Student: A largely helical surface that mixes acidic, basic and nonpolar side chains poses a chemical problem: how does a binder cover the greasy parts without stranding a charge? My target is a tyrosine-specific protein phosphatase domain-containing protein from Rhodosorus marinus, possibly just one domain of it.

Target sequence: MGLNIERFDEDYLYGTGTPDKNFVHEYGIRSLLYLVPEYETGYLKNMGNNAEALSLKYAYLPVDAGKVNPELAEKACTILAGLPTPCLVECASGRRAGAILSIYDARKHNLTPNEAEQKAKQLGLTFLSSPALLPWAMAAIESTSTK

Starting nanobody: QVQLQESGGGLVQAGGSLRLSCAASERTSSTNAMGWFRQGPGKEREFAAAISWYVDITYYADSVKGRFTISRDNDKNTVYLQMNSLKPDDTAVYYCAAIRILYKLRGRLVFRYAYWGQGTQVTVSS

Here is the predicted structure of the unmutated complex.
């Protein structure tokens, strides 16, 4: 039992662990985005093969919280836009996944950084406590806000 | 600022092929993809195809899917549009754009344009 998954919305789930056939069938998962860098303790080297065995569209985008930049937000959003939904976004605890989904969601709903932060609080997203991820996510959201 | 240089347009018979190229002077954090848009006679400009700067993820309008292929050469900051099985309805000015893809909704990309090329004419004769 290593699977710890939360729902972001009707299209996205996030968390950690290795999904199995029962989970994929129950939630109708169509794709998986994995965020753990190869050099990080806890990297699951078989995640891509496991996803393919479950007939999931698989994408890999390593996210190191200490090395985030504006380009990373753009990469994440193009990947998410290209993946079928429902999509599971995974990292070691769900923190990085939550930040990325908040950026993407804010673009979809044209949220300001303040609005996105309030939504993240309501969802209990843990990147709000990250001194690296929080300002990065808010800057990425601000860069596309029209308000 | 990004400058876009397009090439490869021209006159071709129906059923033929053309390959368009677009070189970008640089990549910026304000864009995440390159795309091709087209404007036919009496029509509004429409999306045709796009490709991510970073990954081999491509996006196509239904009207060109299966006939057009977008690709990129990262070393040259260049994208290509291979257009096969051309029809007279494909006649248009084709514009390259450096864009920011925001999200997808019901299979349709929502994006912003940051930079545009000057356009290249493609004419498909019957």
């Amino acid at each position: 039992m290593g699977l710890n998954i939360e729902r972001f919305d009707e299209d996205y789930l996030y968390g950690t662990g290795t999904p199995d056939k029962n989970f994929v069938h129950e939630y109708g998962i169509r794709s998986l985005l994995y965020l753990v860098p190869e050099y990080e303790t806890g990297y699951l080297k078989n995640m891509g093969n496991n996803a393919e065995a479950l007939s999931l569209k698989y994408a890999y985008l390593p996210v190191d919280a200490g090395k985030v930049n504006p380009e990373l937000a753009e990469k994440a959003c193009t990947i998410l836009a290209g993946l079928p939904t429902p999509c599971l976004v995974e990292c070691a605890s769900g923190r990085r996944a939550g930040a990325i989904l908040s950026i993407y969601d804010a673009r979809k709903h044209n949220l300001t950084p303040n609005e996105a932060e309030q939504k993240a609080k309501q969802l209990g997203l843990t990147f709000l406590s990250s001194p690296a991820l929080l300002p990065w996510a808010m800057a990425a959201i601000e860069s596309t806000s029209t308000k | 600022q990004v400058q876009l240089q397009e090439s490869g347009g021209g006159l071709v018979q129906a059923g033929g092929s053309l390959r368009l190229s677009c070189a970008a002077s640089e990549r910026t954090s304000s864009t995440n993809a390159m795309g091709w848009f087209r404007q036919g006679p009496g029509k509004e400009r429409e999306f045709a195809a796009a490709i991510s700067w970073y990954v081999d993820i491509t996006y196509y309008a239904d009207s060109v899917k299966g006939r057009f292929t977008i690709s990129r050469d990262n070393d040259k900051n260049t994208v290509y549009l291979q257009m096969n099985s051309l029809k007279p309805d494909d006649t248009a000015v084709y514009y390259c754009a450096a864009i920011r893809i925001l999200y997808k909704l019901r299979g349709r990309l929502v994006f912003r344009y940051a930079y545009w090329g000057q356009g290249t004419q493609v004419t498909v004769s019957s």

Tutor: Every structure here is a model, and every effect on binding is a prediction drawn from those models. Numbering runs sequentially along each chain, without an antibody scheme. We compare each mutant with the baseline, the best design so far.

Student: The starting nanobody has no reliable placement, so Tyr54 in CDR2 and Tyr113 in CDR3 have no known partners. What would you expect from Y54F/Y113P?

Tutor: Expect weaker binding, likely. The mutant also lacks a reliable placement, so contacts cannot explain the drop. We keep the starting sequence.

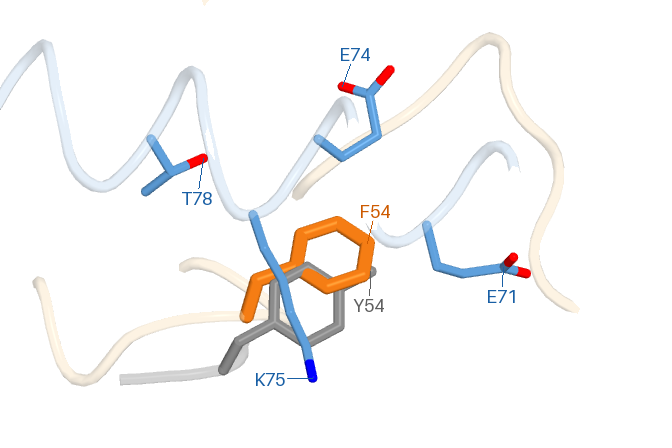
Y54F is shown near target Glu71, Glu74, Lys75 and Thr78, with the old side chain gray, the new one orange and the target blue. Only one of the repeated predictions is pictured each time, with dashes for its possible hydrogen bonds; the text counts only contacts that most of the models share.

Student: Asn32, in CDR1, has no known partners either. Should I expect N32T to leave binding intact, or change it?

Tutor: Change it, for the better, by prediction. The nanobody now settles on the target, with Thr32 against target Glu74 and Thr78 and hydrogen-bonded to the latter. A short side chain offering both a methyl and a hydroxyl plausibly suits this partly polar helix. This becomes the baseline.

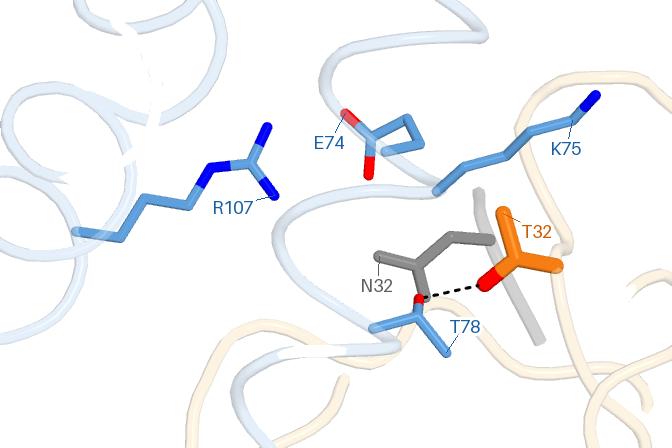
N32T is shown with target Glu74, Lys75, Thr78 and Arg107.

Student: Leu102 in CDR3 grazes target Cys77, Tyr104, Arg107 and Thr144. Does the L102F mutant bind more tightly than the baseline?

Tutor: No, it is predicted to bind far less tightly, and its placement becomes uncertain. A rigid ring may not fit where leucine does.

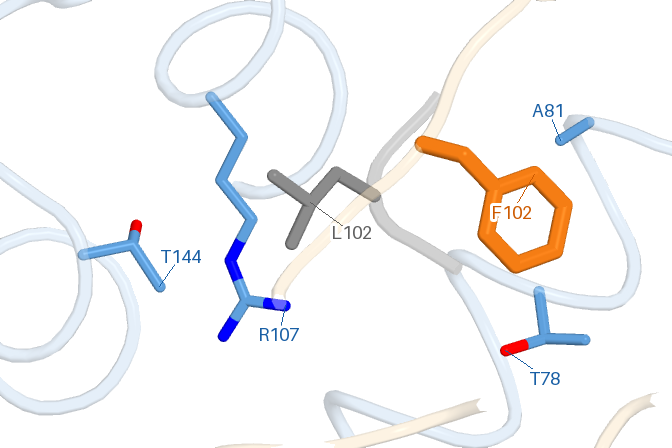
L102F is shown with target Thr78, Ala81, Arg107 and Thr144.

Student: What would you expect from L102V, a smaller replacement for the same lightly touching leucine?

Tutor: Expect much weaker binding, again without a settled pose. Valine is shorter and branches nearer the backbone. Since both larger and smaller replacements lose, leucine's particular shape seems to matter, and it stays.

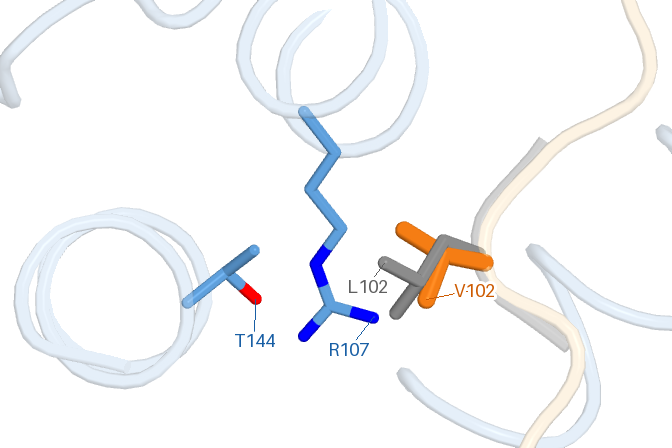
L102V is shown with target Arg107 and Thr144.

Student: Next door, Tyr103 rests against target Tyr104, Arg107 and Lys108. Would Y103D leave binding intact?

Tutor: It changes the prediction greatly for the worse, and no dependable pose remains. An acid beside basic residues sounds attractive, but a short carboxylate may lose its water without reaching a partner.

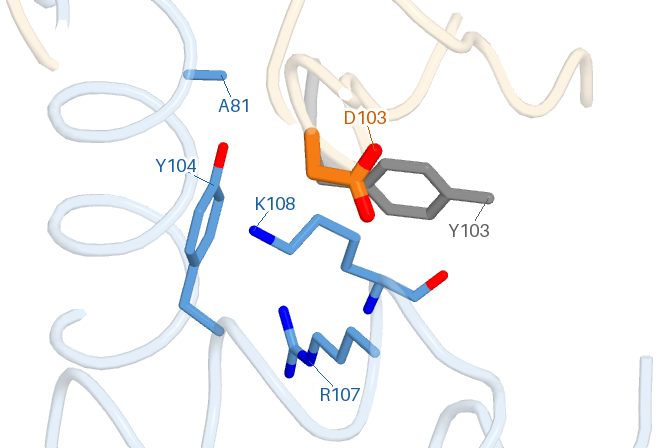
Y103D is shown with target Ala81, Tyr104, Arg107 and Lys108.

Student: Ala33 in CDR1 makes no lasting contact. Does A33L bind more tightly?

Tutor: No, less tightly in the model. Leu33 does reach target Thr78, and the backbone of binder Ile101 gains a hydrogen bond to target Arg107. Those gains don't explain the loss, though the extra bulk might strain the nanobody's loops. Alanine stays.

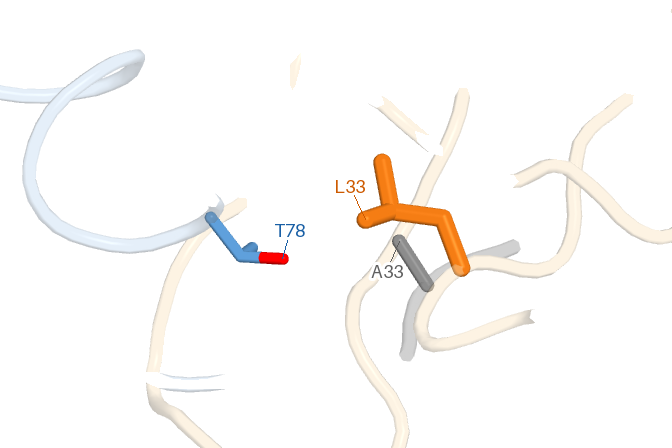
A33L is shown with target Thr78.

Student: Ser29, also in CDR1, lies against target Glu71. What would you expect from S29D?

Tutor: Expect roughly unchanged binding. Asp29 still touches Glu71, now putting like charges close together. Water may screen the repulsion at this end of the site. With no gain, we keep serine.

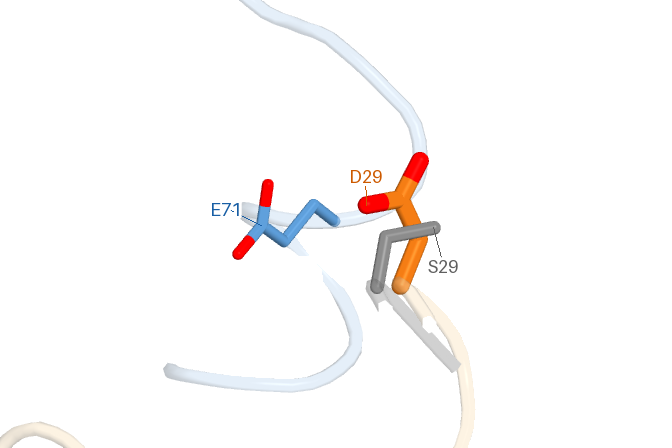
S29D is shown with target Glu71.

Student: Val55 in CDR2 sits against target Ile79. Should I expect V55Y to change binding?

Tutor: Yes, the prediction is far worse, and the model no longer places the nanobody reliably. Valine against isoleucine is a compact hydrophobic pairing, which probably leaves little room for tyrosine.

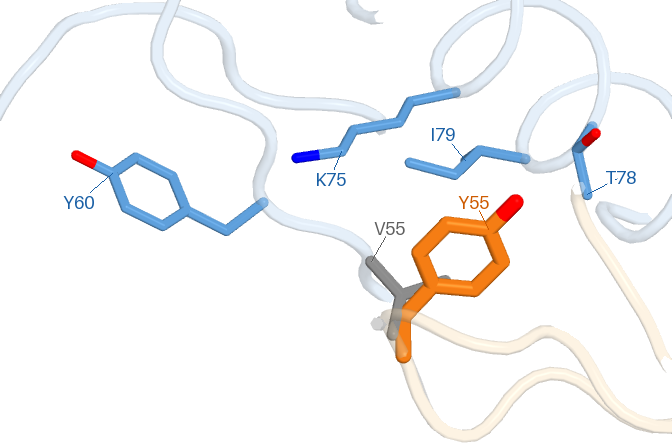
V55Y is shown with target Tyr60, Lys75, Thr78 and Ile79.

Student: Back to binder Tyr103, which leans on target Tyr104, Arg107 and Lys108. Does Y103G bind more tightly?

Tutor: Yes, more tightly, as modeled. Gly103 only brushes target Ala81, Tyr104 and Lys108, but its neighbors shift. Binder Leu102 now lies against target Arg107, while binder Arg100 meets target Thr144 and hydrogen-bonds to the backbone of Ser143. In exchange, binder Tyr59 leaves target Gly82, and binder Lys104 loses its hydrogen bond to the backbone of target Ala81. Glycine may let CDR3 settle better, without tyrosine's bulk or aspartate's charge. This is the new baseline.

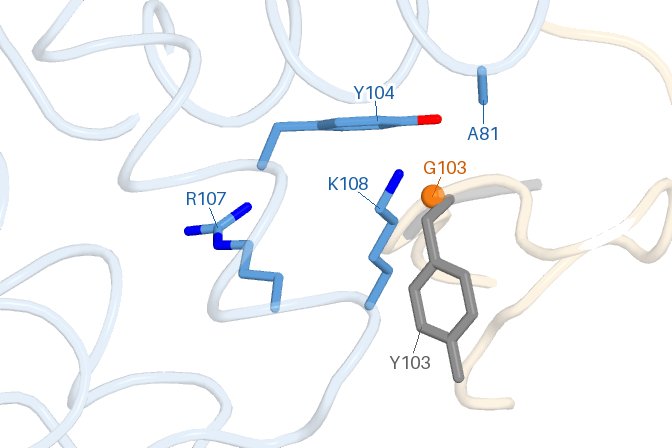
Y103G is shown with target Ala81, Tyr104, Arg107 and Lys108.

Student: Binder Thr32 now touches target Glu74 and hydrogen-bonds to Thr78, while binder Tyr113 has no steady partner. What would you expect from T32N/Y113P?

Tutor: Expect stronger binding, probably. The restored Asn32 touches both target residues and hydrogen-bonds to Glu74. Binder Ser52 takes up packing and hydrogen bonding with Thr78, and binder Lys104 regains its bond to the backbone of target Ala81. Pro113 stays off the target, though it could stiffen CDR3. Neither mutation earns the credit alone, and since threonine was favored earlier, the preference at 32 may depend on the surrounding loops. We carry both forward.

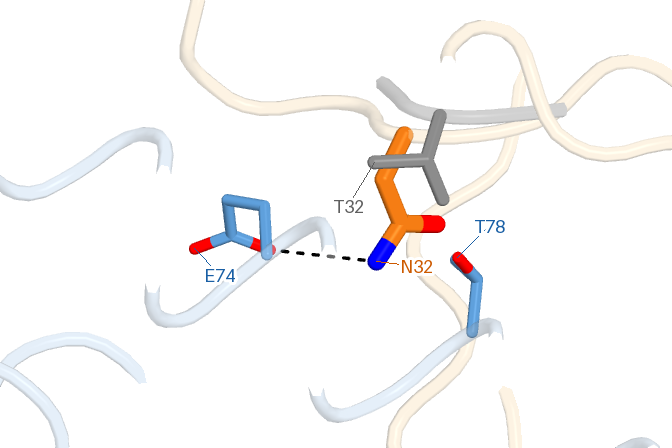
T32N is shown with target Glu74 and Thr78.

Student: Binder Tyr59, in CDR2, hydrogen-bonds to the backbone of target Thr78 and covers Ala81 and Gly82. In CDR3, Lys104 packs against target Ala81, bonds to its backbone, and uses its own backbone to bond to target Tyr104. Binder Leu109 grazes Ala81. Would Y59F/K104T/L109H leave binding intact?

Tutor: No, predicted binding falls sharply. Phe59 still covers Ala81 and Gly82 but has no hydroxyl for the hydrogen bond. Thr104 keeps the hydrogen bonds but loses the packing, binder His109 makes no lasting contact, and Ser52 lets go of Thr78. Any of these losses could contribute.

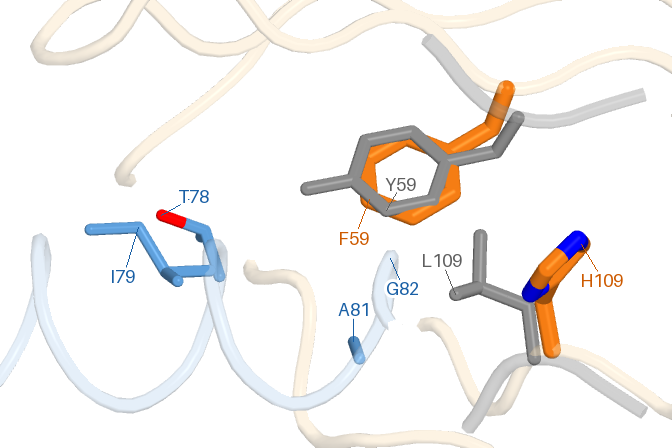
Y59F and L109H are shown with target Thr78, Ile79, Ala81 and Gly82.

Student: Binder Lys104 thus holds target Ala81 and Tyr104. Binder Leu105 lies against target Lys108 and His109, and binder Arg106 has no steady partner. Does K104R/L105R/R106S bind more tightly?

Tutor: No, far less tightly by prediction, with no trustworthy pose. Arginine at 105 would bring positive charge toward target Lys108, a plausible cause, but the mutations cannot be separated.

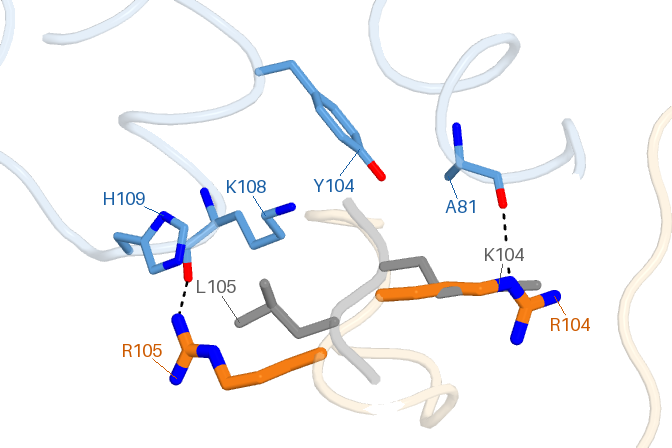
K104R and L105R are shown with target Ala81, Tyr104, Lys108 and His109.

Student: Binder Tyr54 rests on target Glu71 and Lys75. What would you expect from Y54K?

Tutor: Expect much weaker binding, and an uncertain placement. Lysine might pair with Glu71, but it would also approach Lys75, and it gives up the ring's broad surface. That ring is probably what this spot needs.

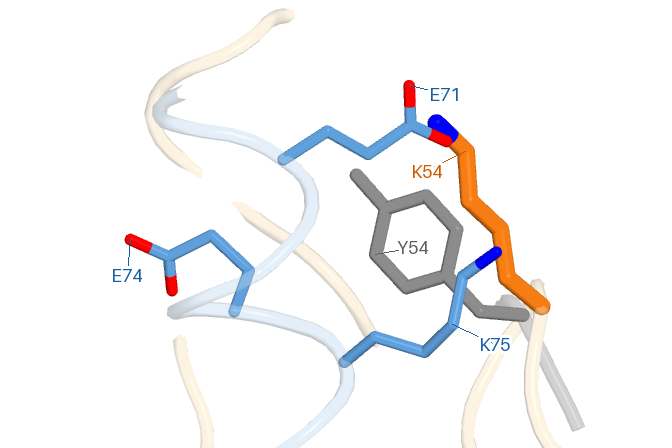
Y54K is laid onto the baseline's pose beside target Glu71, Glu74 and Lys75.

Student: Ala114 in CDR3 has no steady contact with the target. Should I expect A114G to change binding?

Tutor: It should leave predicted binding about intact. Gly114 makes no lasting contact either, so the methyl seems to matter little. The baseline keeps alanine.

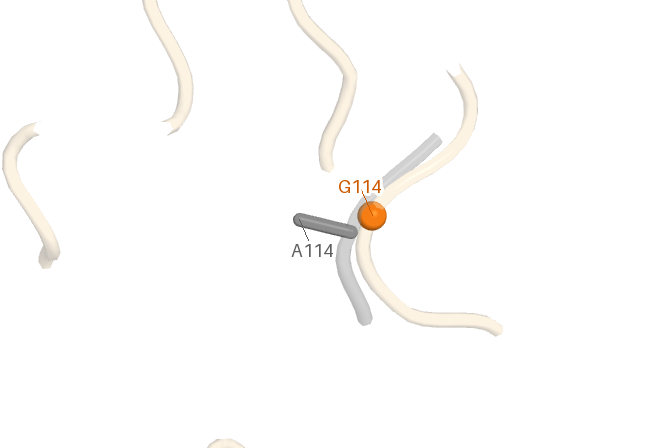
A114G is shown, with no target residue close enough to draw.

Student: Ser52 in CDR2 touches target Thr78 and hydrogen-bonds to it. Does S52L bind more tightly?

Tutor: No, it is predicted to bind much less tightly, and the pose becomes unreliable. Leucine removes the hydroxyl and adds bulk where CDR2 runs close to the helix, so crowding is a reasonable guess.

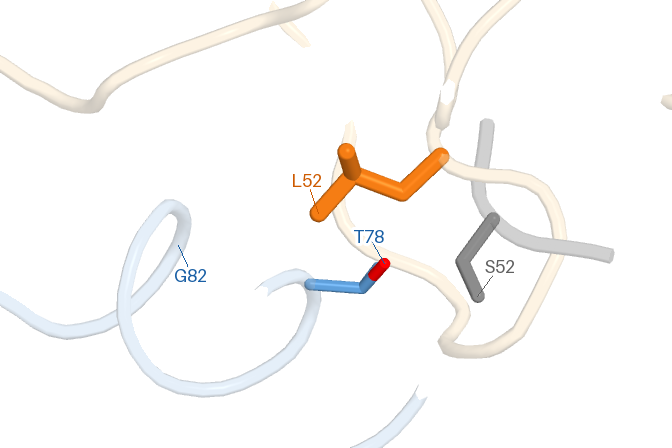
S52L is shown with target Thr78 and Gly82.

Student: Binder Asn32 bonds to target Glu74 and also touches Thr78, while Gly103 skims target Ala81, Tyr104 and Lys108. What would you expect from N32S/G103Y?

Tutor: Expect far weaker binding, with no settled placement. Restoring tyrosine undoes an earlier gain and may crowd CDR3, but serine's shorter reach could also contribute.

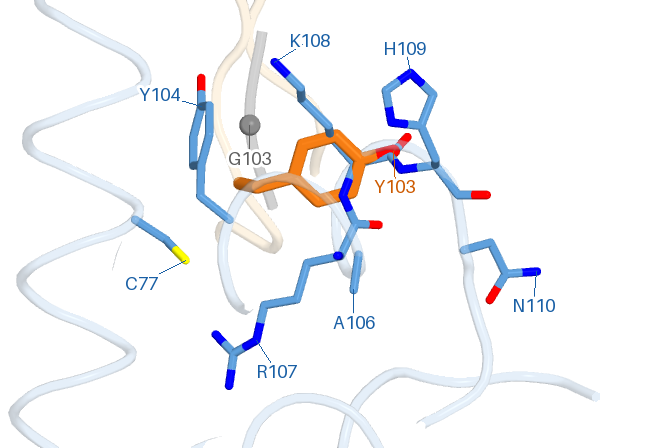
G103Y is laid onto the baseline's pose near target Cys77, Tyr104, Arg107, Lys108 and His109.

Student: Ile57 in CDR2 contacts target Ile79. In CDR3, Ile101 lightly touches target Cys77, Thr78 and Ala81, and Val110 grazes target Lys108. Would I57T/I101M/V110E leave binding intact?

Tutor: It changes the prediction greatly for the worse, and the model cannot place the nanobody with confidence. Branched hydrophobic side chains give way to polar, flexible or charged ones, which may loosen the packing. We cannot tell which matters most.

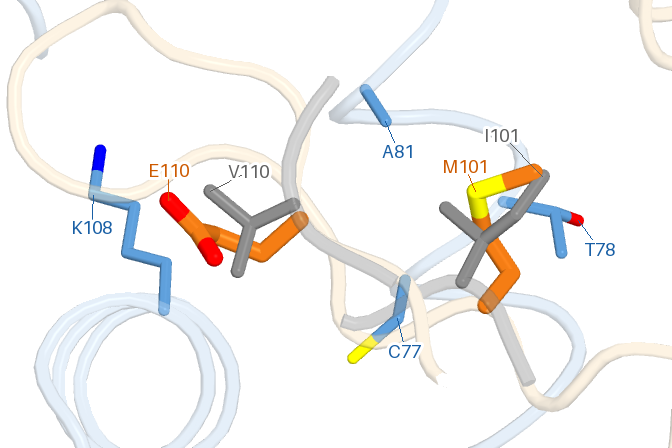
I101M and V110E are laid onto the baseline's pose with target Cys77, Thr78, Ala81 and Lys108.

Student: Binder Asn32 still bonds to target Glu74 and touches Thr78, Tyr54 lies on target Glu71 and Lys75, and binder Arg106 has no steady partner. Does N32L/Y54F/R106G bind more tightly?

Tutor: Yes, more tightly, according to the model. Leu32 lies against target Glu74 and Lys75, Phe54 shifts onto Lys75, Thr78 and Ile79, and binder Ser29 touches Glu71. Gly106 stays off the target. Binder Ser52 loses its hold on Thr78, and Arg100 no longer packs against target Thr144. Nonpolar cover over the helix, including the carbon stems of its charged residues, may outweigh the lost hydrogen bonds. No mutation is isolated here, and Y54F was earlier part of a losing pair. All are carried forward.

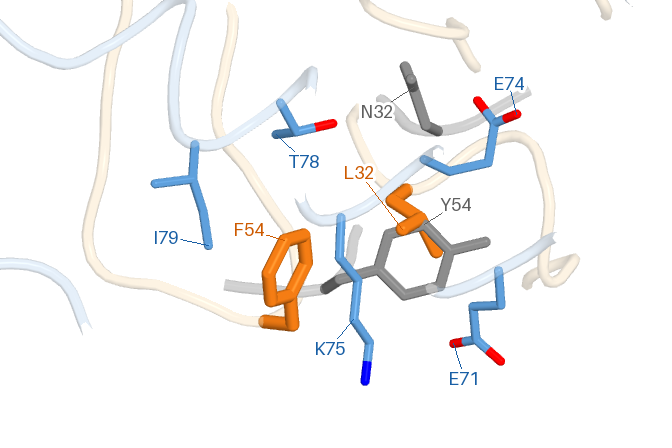
Y54F and N32L are shown with target Glu71, Glu74, Lys75, Thr78 and Ile79.

Student: Which design comes out best overall?

Tutor: That last mutant, which is N32L/Y54F/Y103G/R106G/Y113P relative to the start. It is predicted to bind far better than the starting nanobody, with a confidently modeled interface.

Final sequence: QVQLQESGGGLVQAGGSLRLSCAASERTSSTLAMGWFRQGPGKEREFAAAISWFVDITYYADSVKGRFTISRDNDKNTVYLQMNSLKPDDTAVYYCAAIRILGKLGGRLVFRPAYWGQGTQVTVSS

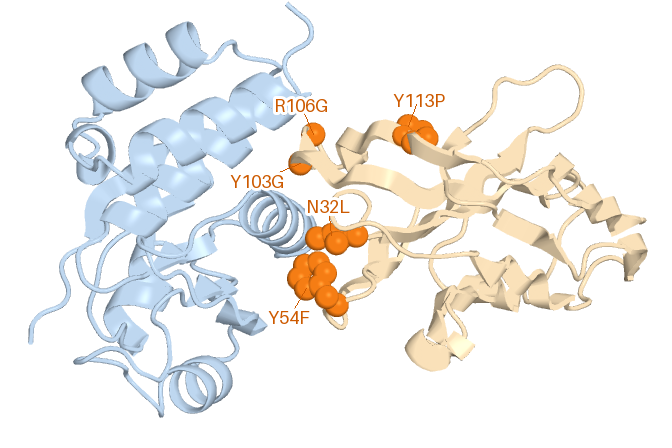
The final complex shows the target in pale blue and the binder in pale orange, with side chains that differ from the start as orange spheres.

Student: So what does this target want from a binder?

Tutor: The predictions favor nonpolar cover along the target helix from Glu74 to Gly82. Binder Leu32, Phe54, Val55, Ile57 and Ile101 supply it, with a ring at 54 and a compact side chain at 55. Binder Tyr59 adds both a ring and a hydroxyl that bonds to the backbone of target Thr78.

In CDR3, they favor leucine at 102, against target Arg107 and Thr144, and glycine at 103. Binder Lys104 packs against target Ala81 and bonds through its backbone to target Tyr104, while Leu105 covers target Lys108 and His109. Binder Arg100 forms a salt bridge with target Glu74 and a hydrogen bond to Ser143, despite lying near target Arg107. Binder Arg112 bonds to the backbone of target Thr144. Neither of these arginines is varied, so their value is inferred from contacts alone.

The predictions argue against extra bulk at binder positions 33, 52 and 55, against phenylalanine or valine at 102, and against lysine at 54 or aspartate at 103. On this surface, they favor a side chain that fits over one that merely offers an opposite charge.